Researcher: The target is the bacterial tRNA 5-methylaminomethyl-2-thiouridine synthase TusD.

Target sequence: MTRFALLLTSSTFSSQSLASVLVFANAVISSGHSIDHIFLYQDAVYSVAANIDLPADEPDLAANLVQFCQQHQIDLLFCVTAAEKRGIISADQPAKAGFTAAGLAEFAVRQASIDKLVQF

Starting minibinder sequence: VELRLRLENARIMRRLFREEFGSLIDASLRPGRDEQGRPVATLSITARDGSRAEQAEVLEALRN

In silico complex, binder last:
Amino acid sequence: MTRFALLLTSSTFSSQSLASVLVFANAVISSGHSIDHIFLYQDAVYSVAANIDLPADEPDLAANLVQFCQQHQIDLLFCVTAAEKRGIISADQPAKAGFTAAGLAEFAVRQASIDKLVQF
Amino acid sequence: VELRLRLENARIMRRLFREEFGSLIDASLRPGRDEQGRPVATLSITARDGSRAEQAEVLEALRN
Repeated sequence: MTRFALLLTSSTFSSQSLASVLVFANAVISSGHSIDHIFLYQDAVYSVAANIDLPADEPDLAANLVQFCQQHQIDLLFCVTAAEKRGIISADQPAKAGFTAAGLAEFAVRQASIDKLVQF
Repeated sequence: VELRLRLENARIMRRLFREEFGSLIDASLRPGRDEQGRPVATLSITARDGSRAEQAEVLEALRN
């Protein structure tokens, strides 16, 4: 069993970026491996934005990622500072439910228990 | 701060710290192998100027 961590650093507004993450994450679990956490950093933090209106026929991949992490008990983390600097969150505009604030130092320490860090 | 990570993971983490803090830190890797022969590295992150106050500022920033 291989213990994975996923690092997302590029914009996730494109359906291919989040769709690729979900395909990979499902394959990891289906192969009998584990994902300890997913960390959204840099431009990937745009996925935590609570006030994005999607067309009715477009899938909500951020919600799918939250549900997947809840189902498999995966910590879904984002860098609060990165999101604040991008104007995505503030005191009046919290992150979407299901995302947990974390920092780069916490992320680094967690890698000591990780077999494979995969970056998207 | 010193962390012992799998080698390829350590390379990724070093790059992230250098991108975030640039000239404020020294980020180095010391490659090696664990007891099973798997590639590992010690990732060392220190404040470049070396003062205790500046190191505390870097560490506090890392917590955010």

Modeller: All structures and binding outcomes here are computed predictions, not measurements.

Researcher: The first step changes the binder's R to P at position 6 and N to D at position 9. R6, on the first strand, forms a salt bridge with target D115. N9, on the first helix, hydrogen-bonds to the target backbone at I114, D115 and L117. What happens?

Modeller: The pair is predicted to be strongly deleterious, so the starting design remains the current lead. No reliable binding arrangement emerges. Losing the salt bridge and an amide hydrogen-bond donor could both matter.

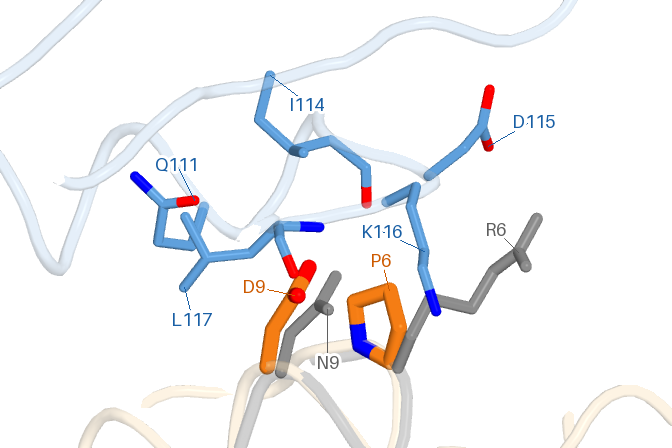
R to P at position 6 and N to D at position 9, overlaid on the earlier pose, with old side chains gray, new ones orange, and target residues including I114, D115 and L117 blue. Here and below, any dashes link polar atoms that lie close in one sampled model; the text counts only contacts that most of the models share.

Researcher: What about R to W at position 6 alone, replacing the partner of target D115?

Modeller: That is expected to hurt, and is dropped. W6 still lies against D115, but the salt bridge disappears, as does binder N9's bond to target I114. Neutral bulk probably cannot replace charge pairing.

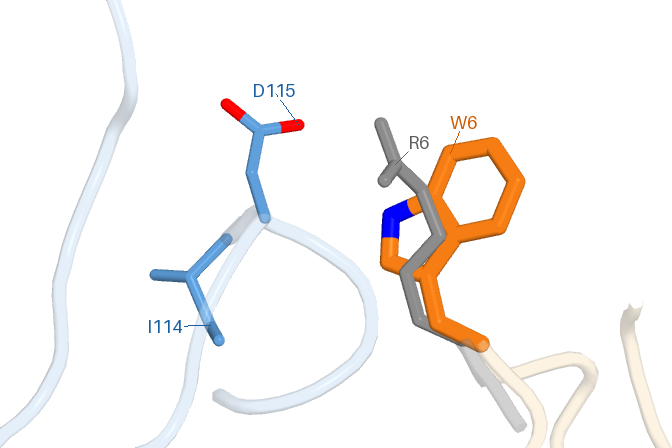
R to W at position 6, beside target I114 and D115.

Researcher: Next come N to W at position 9 and L to F at position 16. N9 bonds to the target backbone, while L16, on the same helix, rests against target L7, Y41 and L104.

Modeller: This variant is much less likely to bind, by the model, and is set aside. Its placement is uncertain. Either ring might crowd the interface.

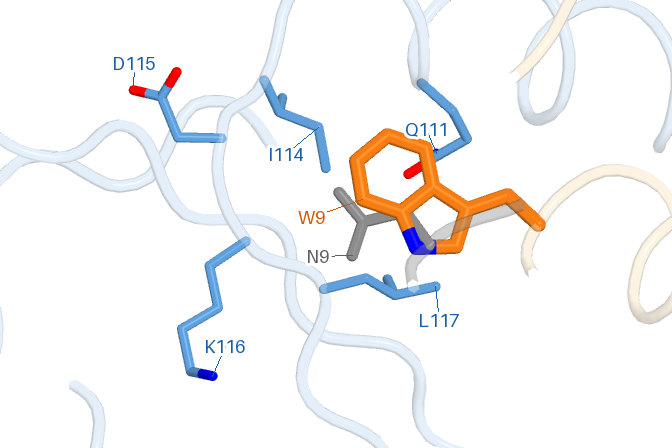
N to W at position 9, near target I114, D115 and L117.

Researcher: And E to R at position 20 with A to Q at position 61? E20, on the first helix, hydrogen-bonds to target Y41 and touches L104. A61, on the second helix, has no consistent target contact.

Modeller: Together they are computed to be favorable, giving a new current lead. R20 meets target T81 and L104, while Q61 makes no lasting contact. The contacts don't explain the gain: bonds to target Y41 and, from binder N9, to target I114 are lost, and R20 approaches the target's similarly charged K85.

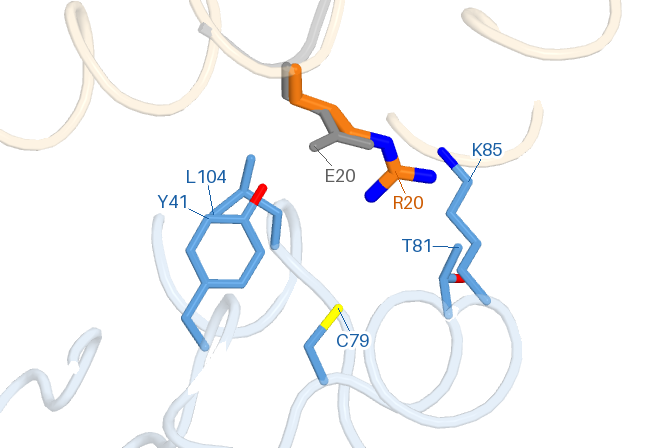
E to R at position 20, among target Y41, T81, K85 and L104.

Researcher: How about L to Y at position 16 with R to L at position 38? L16 sits against target L7, Y41 and L104, and R38, on the third strand, grazes target D115.

Modeller: They are predicted to destabilize the complex greatly, and neither is kept. The model finds no convincing fit. Tyrosine may be too large or polar for that hydrophobic patch, though its effect isn't isolated.

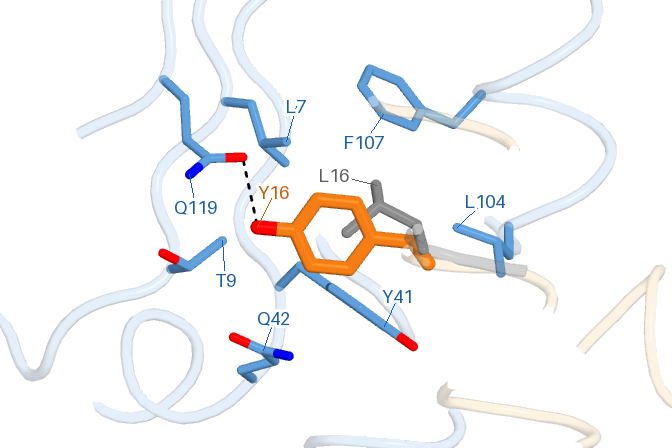
L to Y at position 16, with target L7, Y41 and L104.

Researcher: Suppose L to Y at position 16 comes instead with M to F at position 13, where the first helix contacts target F107, A108 and Q111.

Modeller: That combination is computed to be highly unfavorable, so the current lead stands. No dependable complex is predicted. The tyrosine shared with the previous step is a suspect, leaving the effect of F13 unknown.

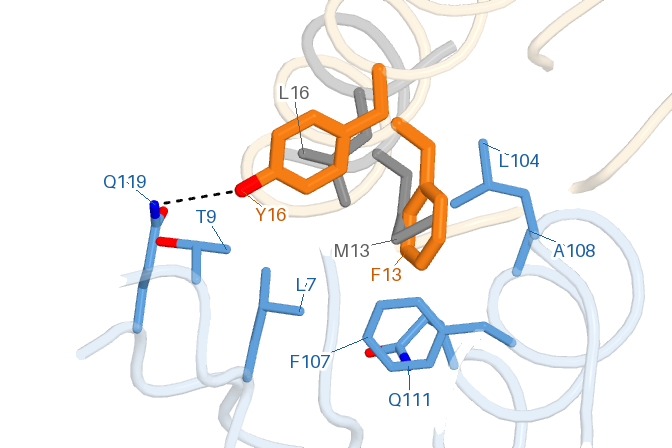
M to F at position 13 and L to Y at position 16, facing target L7, L104, F107 and A108.

Researcher: What does F to K at position 17 do? This first-helix ring covers target L104 and A108.

Modeller: It is expected to hurt badly and is discarded. The binder has no well-defined placement, plausibly because a charged side chain suits this nonpolar surface poorly.

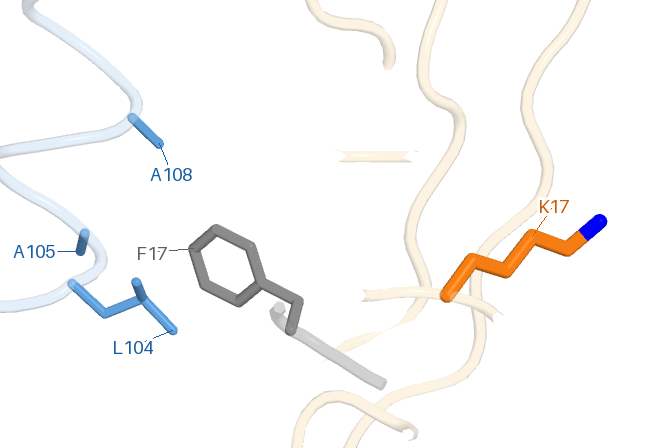
F to K at position 17, overlaid on the earlier pose beside target L104, A105 and A108.

Researcher: And R to P at position 6 by itself, at the salt bridge to target D115?

Modeller: The change is predicted to be deleterious and isn't retained. P6 only brushes target Q111 and I114. As with tryptophan, the missing charge is a likely cause, and proline may also distort the strand.

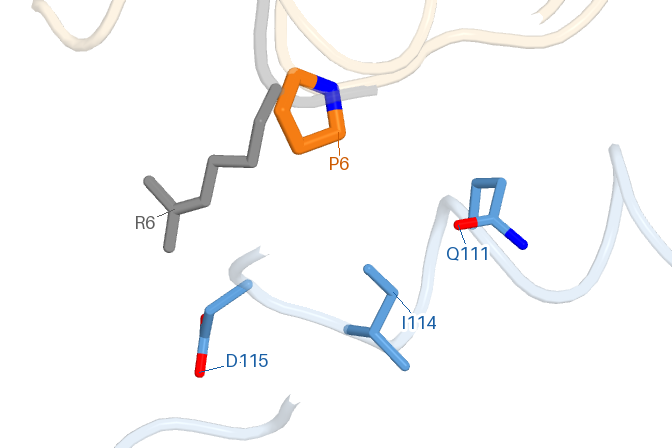
R to P at position 6, near target Q111, I114 and D115.

Researcher: Next is M to I at position 13, where methionine touches target F107, A108 and Q111.

Modeller: This is predicted to stabilize the complex, and it joins the current lead. I13 keeps those neighbors and adds target L117. The branched, less flexible side chain may fit this space more snugly.

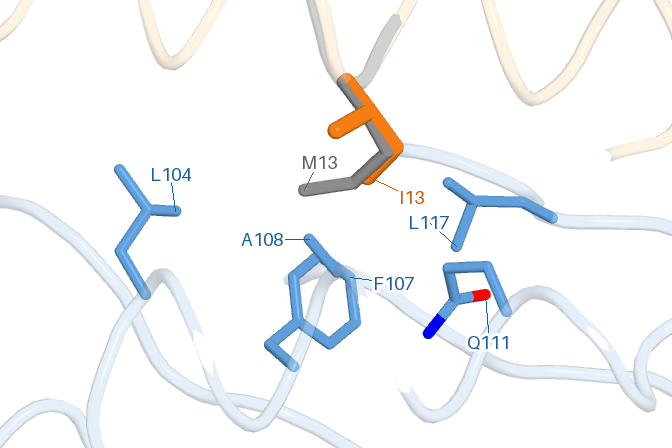
M to I at position 13, among target F107, A108, Q111 and L117.

Researcher: What about L to M at position 5, on the first strand against target Q111 and A112?

Modeller: It is predicted to be neutral, so leucine stays. M5 retains target Q111 but loses A112, and binder I13 loses target L117. This part of the interface seems to tolerate small packing differences.

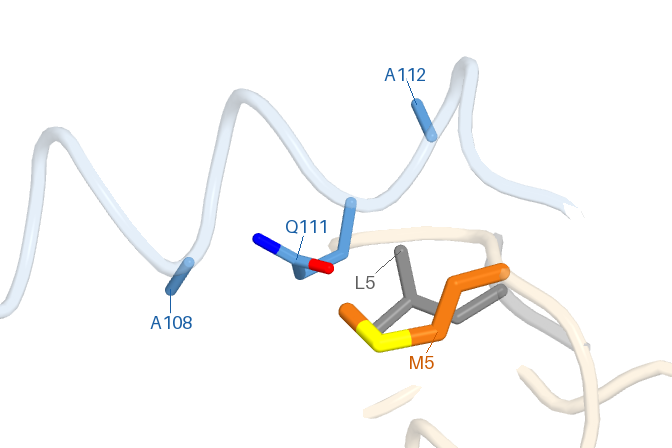
L to M at position 5, beside target Q111 and A112.

Researcher: And I to W at position 12, where the first helix leans on target L117?

Modeller: The design becomes far less likely to bind, by the model, and I12 is retained. No credible pose emerges, perhaps because tryptophan is too bulky to let the helix settle.

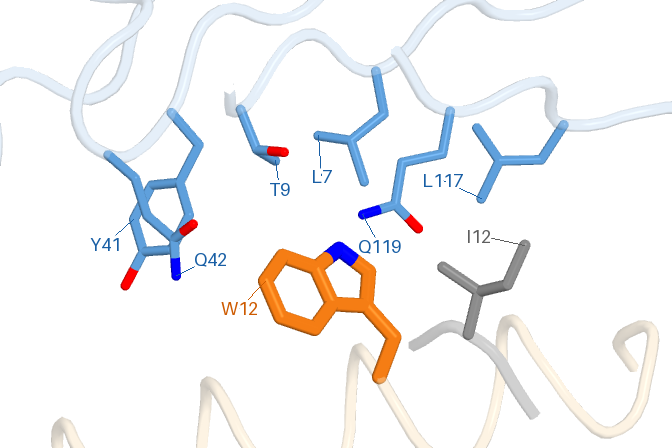
I to W at position 12, near target L7, L117 and Q119.

Researcher: How does L to F at position 16 fare alone? The leucine now contacts target L7, Y41, L104 and F107.

Modeller: It is computed to be very unfavorable and is dropped. F16 still reaches target L7, Y41 and L104 but loses F107. Both side chains are hydrophobic, so shape is the likely problem.

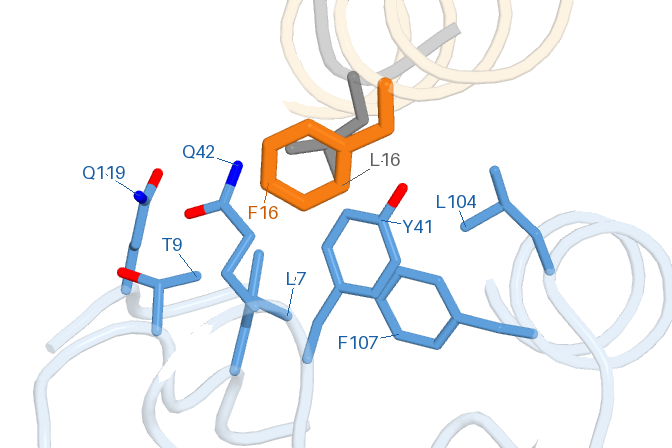
L to F at position 16, among target L7, Y41, L104 and F107.

Researcher: What about V to M at position 1? That valine begins the first strand and has no regular contact with the target.

Modeller: The change is predicted to be beneficial and enters the current lead. M1 just skims target A108. Its longer reach may contribute, but so light a contact explains little.

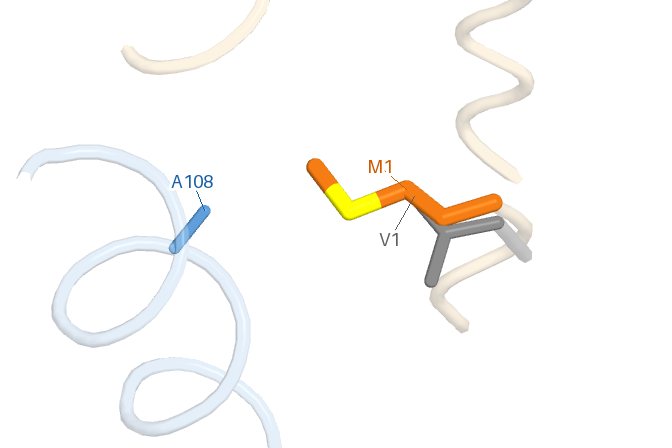
V to M at position 1, with target A108.

Researcher: Now take N to D at position 9 and Q to L at position 61. In the current lead, N9 bonds to the backbone of target I114, D115 and L117, and Q61 grazes target A105.

Modeller: These are expected to hurt severely, and neither carries forward. The model cannot place the binder reliably. Aspartate lacks asparagine's side-chain donor and could repel target D115, though the accompanying change may contribute.

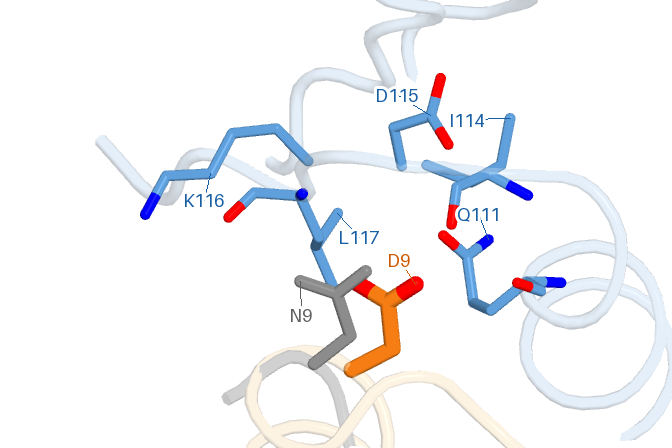
N to D at position 9, overlaid on the earlier pose near target I114, D115 and L117.

Researcher: And L to S at position 16, amid target L7, Y41, L104 and F107?

Modeller: That is predicted to destabilize the complex, so L16 stays. S16 makes only glancing contact with target L7, Y41 and L104, and binder R6 loses its packing against target D115. Serine is probably too small and polar to fill the site.

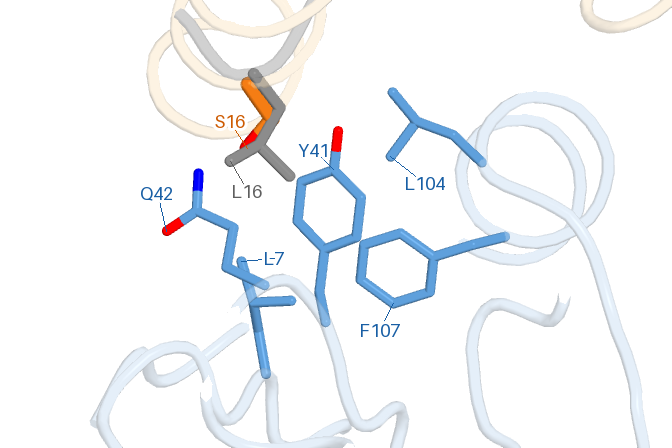
L to S at position 16, facing target L7, Y41, L104 and F107.

Researcher: What if R to P at position 6 accompanies F to L at position 17? R6 pairs with target D115, and F17 now covers target L104, A105 and A108.

Modeller: The pair is computed to be strongly unfavorable and is left behind. P6 merely brushes target I114 and D115, and L17 keeps only target L104. Binder N9 loses target I114 and K116, and binder L16 loses target F107. Proline alone costs less in an earlier lead, suggesting that removing the ring adds to the damage.

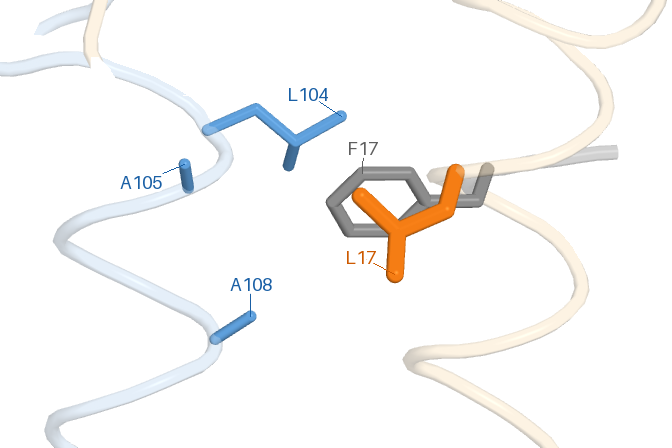
F to L at position 17, beside target L104, A105 and A108.

Researcher: How about N to Y at position 9? Besides its backbone bonds, the asparagine rests against target K116 and L117.

Modeller: This is predicted to be highly deleterious, and N9 remains. Y9 keeps that packing but bonds only to target L117's backbone. Binder R6 loses its hold on target D115 and binder I13 loses target F107, although binder R20 gains target T81. The ring probably cannot reproduce the compact amide's bonding and displaces its neighbors.

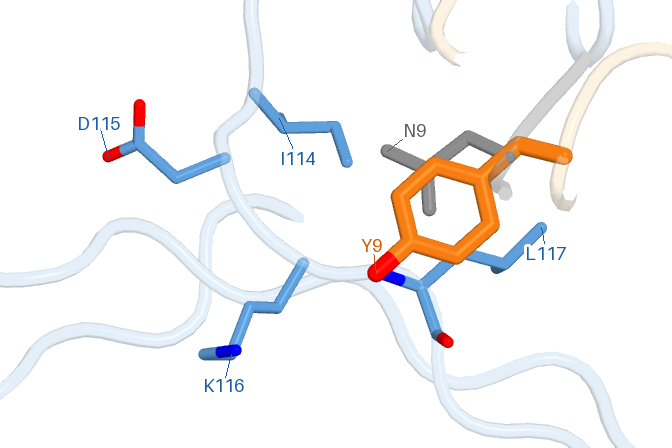
N to Y at position 9, with target I114, D115, K116 and L117.

Researcher: And L to F at position 16 with L to Y at position 62? L16 contacts target L7, Y41, L104 and F107, while L62, on the second helix, lightly touches target A105.

Modeller: The variant is much less likely to bind, by the model, and the current lead holds. F16 again misses target F107, and Y62 only grazes target A105. Hydrogen bonds from binder N9 and E19 to target I114 and Q42, respectively, disappear. Given its effect alone, F16 could account for the result.

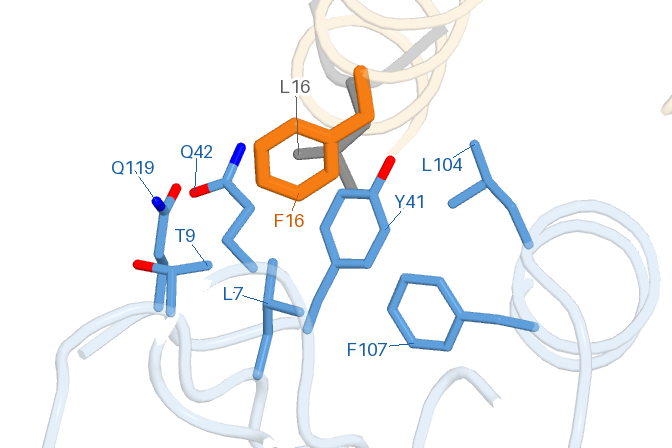
L to F at position 16, near target Y41, Q42, L104 and F107.

Researcher: Which design comes out best overall?

Modeller: The one with V to M at position 1, M to I at position 13, E to R at position 20 and A to Q at position 61. By the model, it is far more likely to bind than the starting design, and its interface is predicted with confidence.

Final sequence: MELRLRLENARIIRRLFRERFGSLIDASLRPGRDEQGRPVATLSITARDGSRAEQAEVLEQLRN

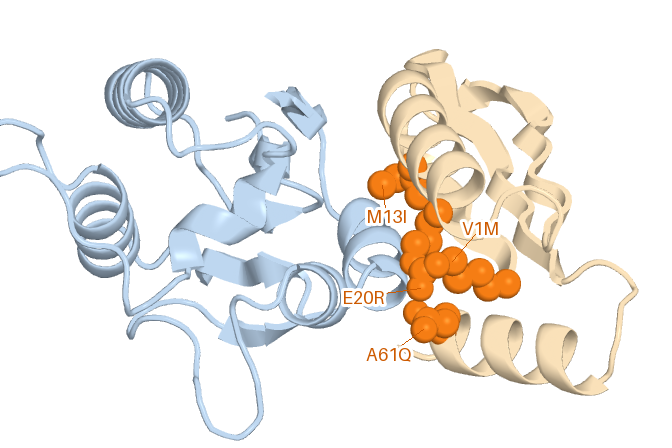
The whole final complex, with the target pale blue, the binder pale orange and side chains that differ from the start as orange spheres.

Researcher: So what does this target want from a binder?

Modeller: The predictions favor a helix with closely fitted hydrophobic side chains. On the binder, that means leucine at 16 against target L7, Y41, L104 and F107, phenylalanine at 17 over target L104, A105 and A108, and isoleucines at 12 and 13 meeting target L117. They also favor two polar anchors: asparagine at 9 for the target backbone at I114, D115 and L117, and arginine at 6 for the charge of target D115.

Binder L3 and L5 add strand packing, and binder R15 and E19 hydrogen-bond to target Q119 and Q42, though of these only position 5 is varied. Methionine at 1 is favored, as are R20 and Q61 together, for unclear reasons.

The predictions argue against aromatic bulk at binder positions 9, 12 and 16, a small polar residue at 16, lysine at 17, and giving up the salt bridge at 6.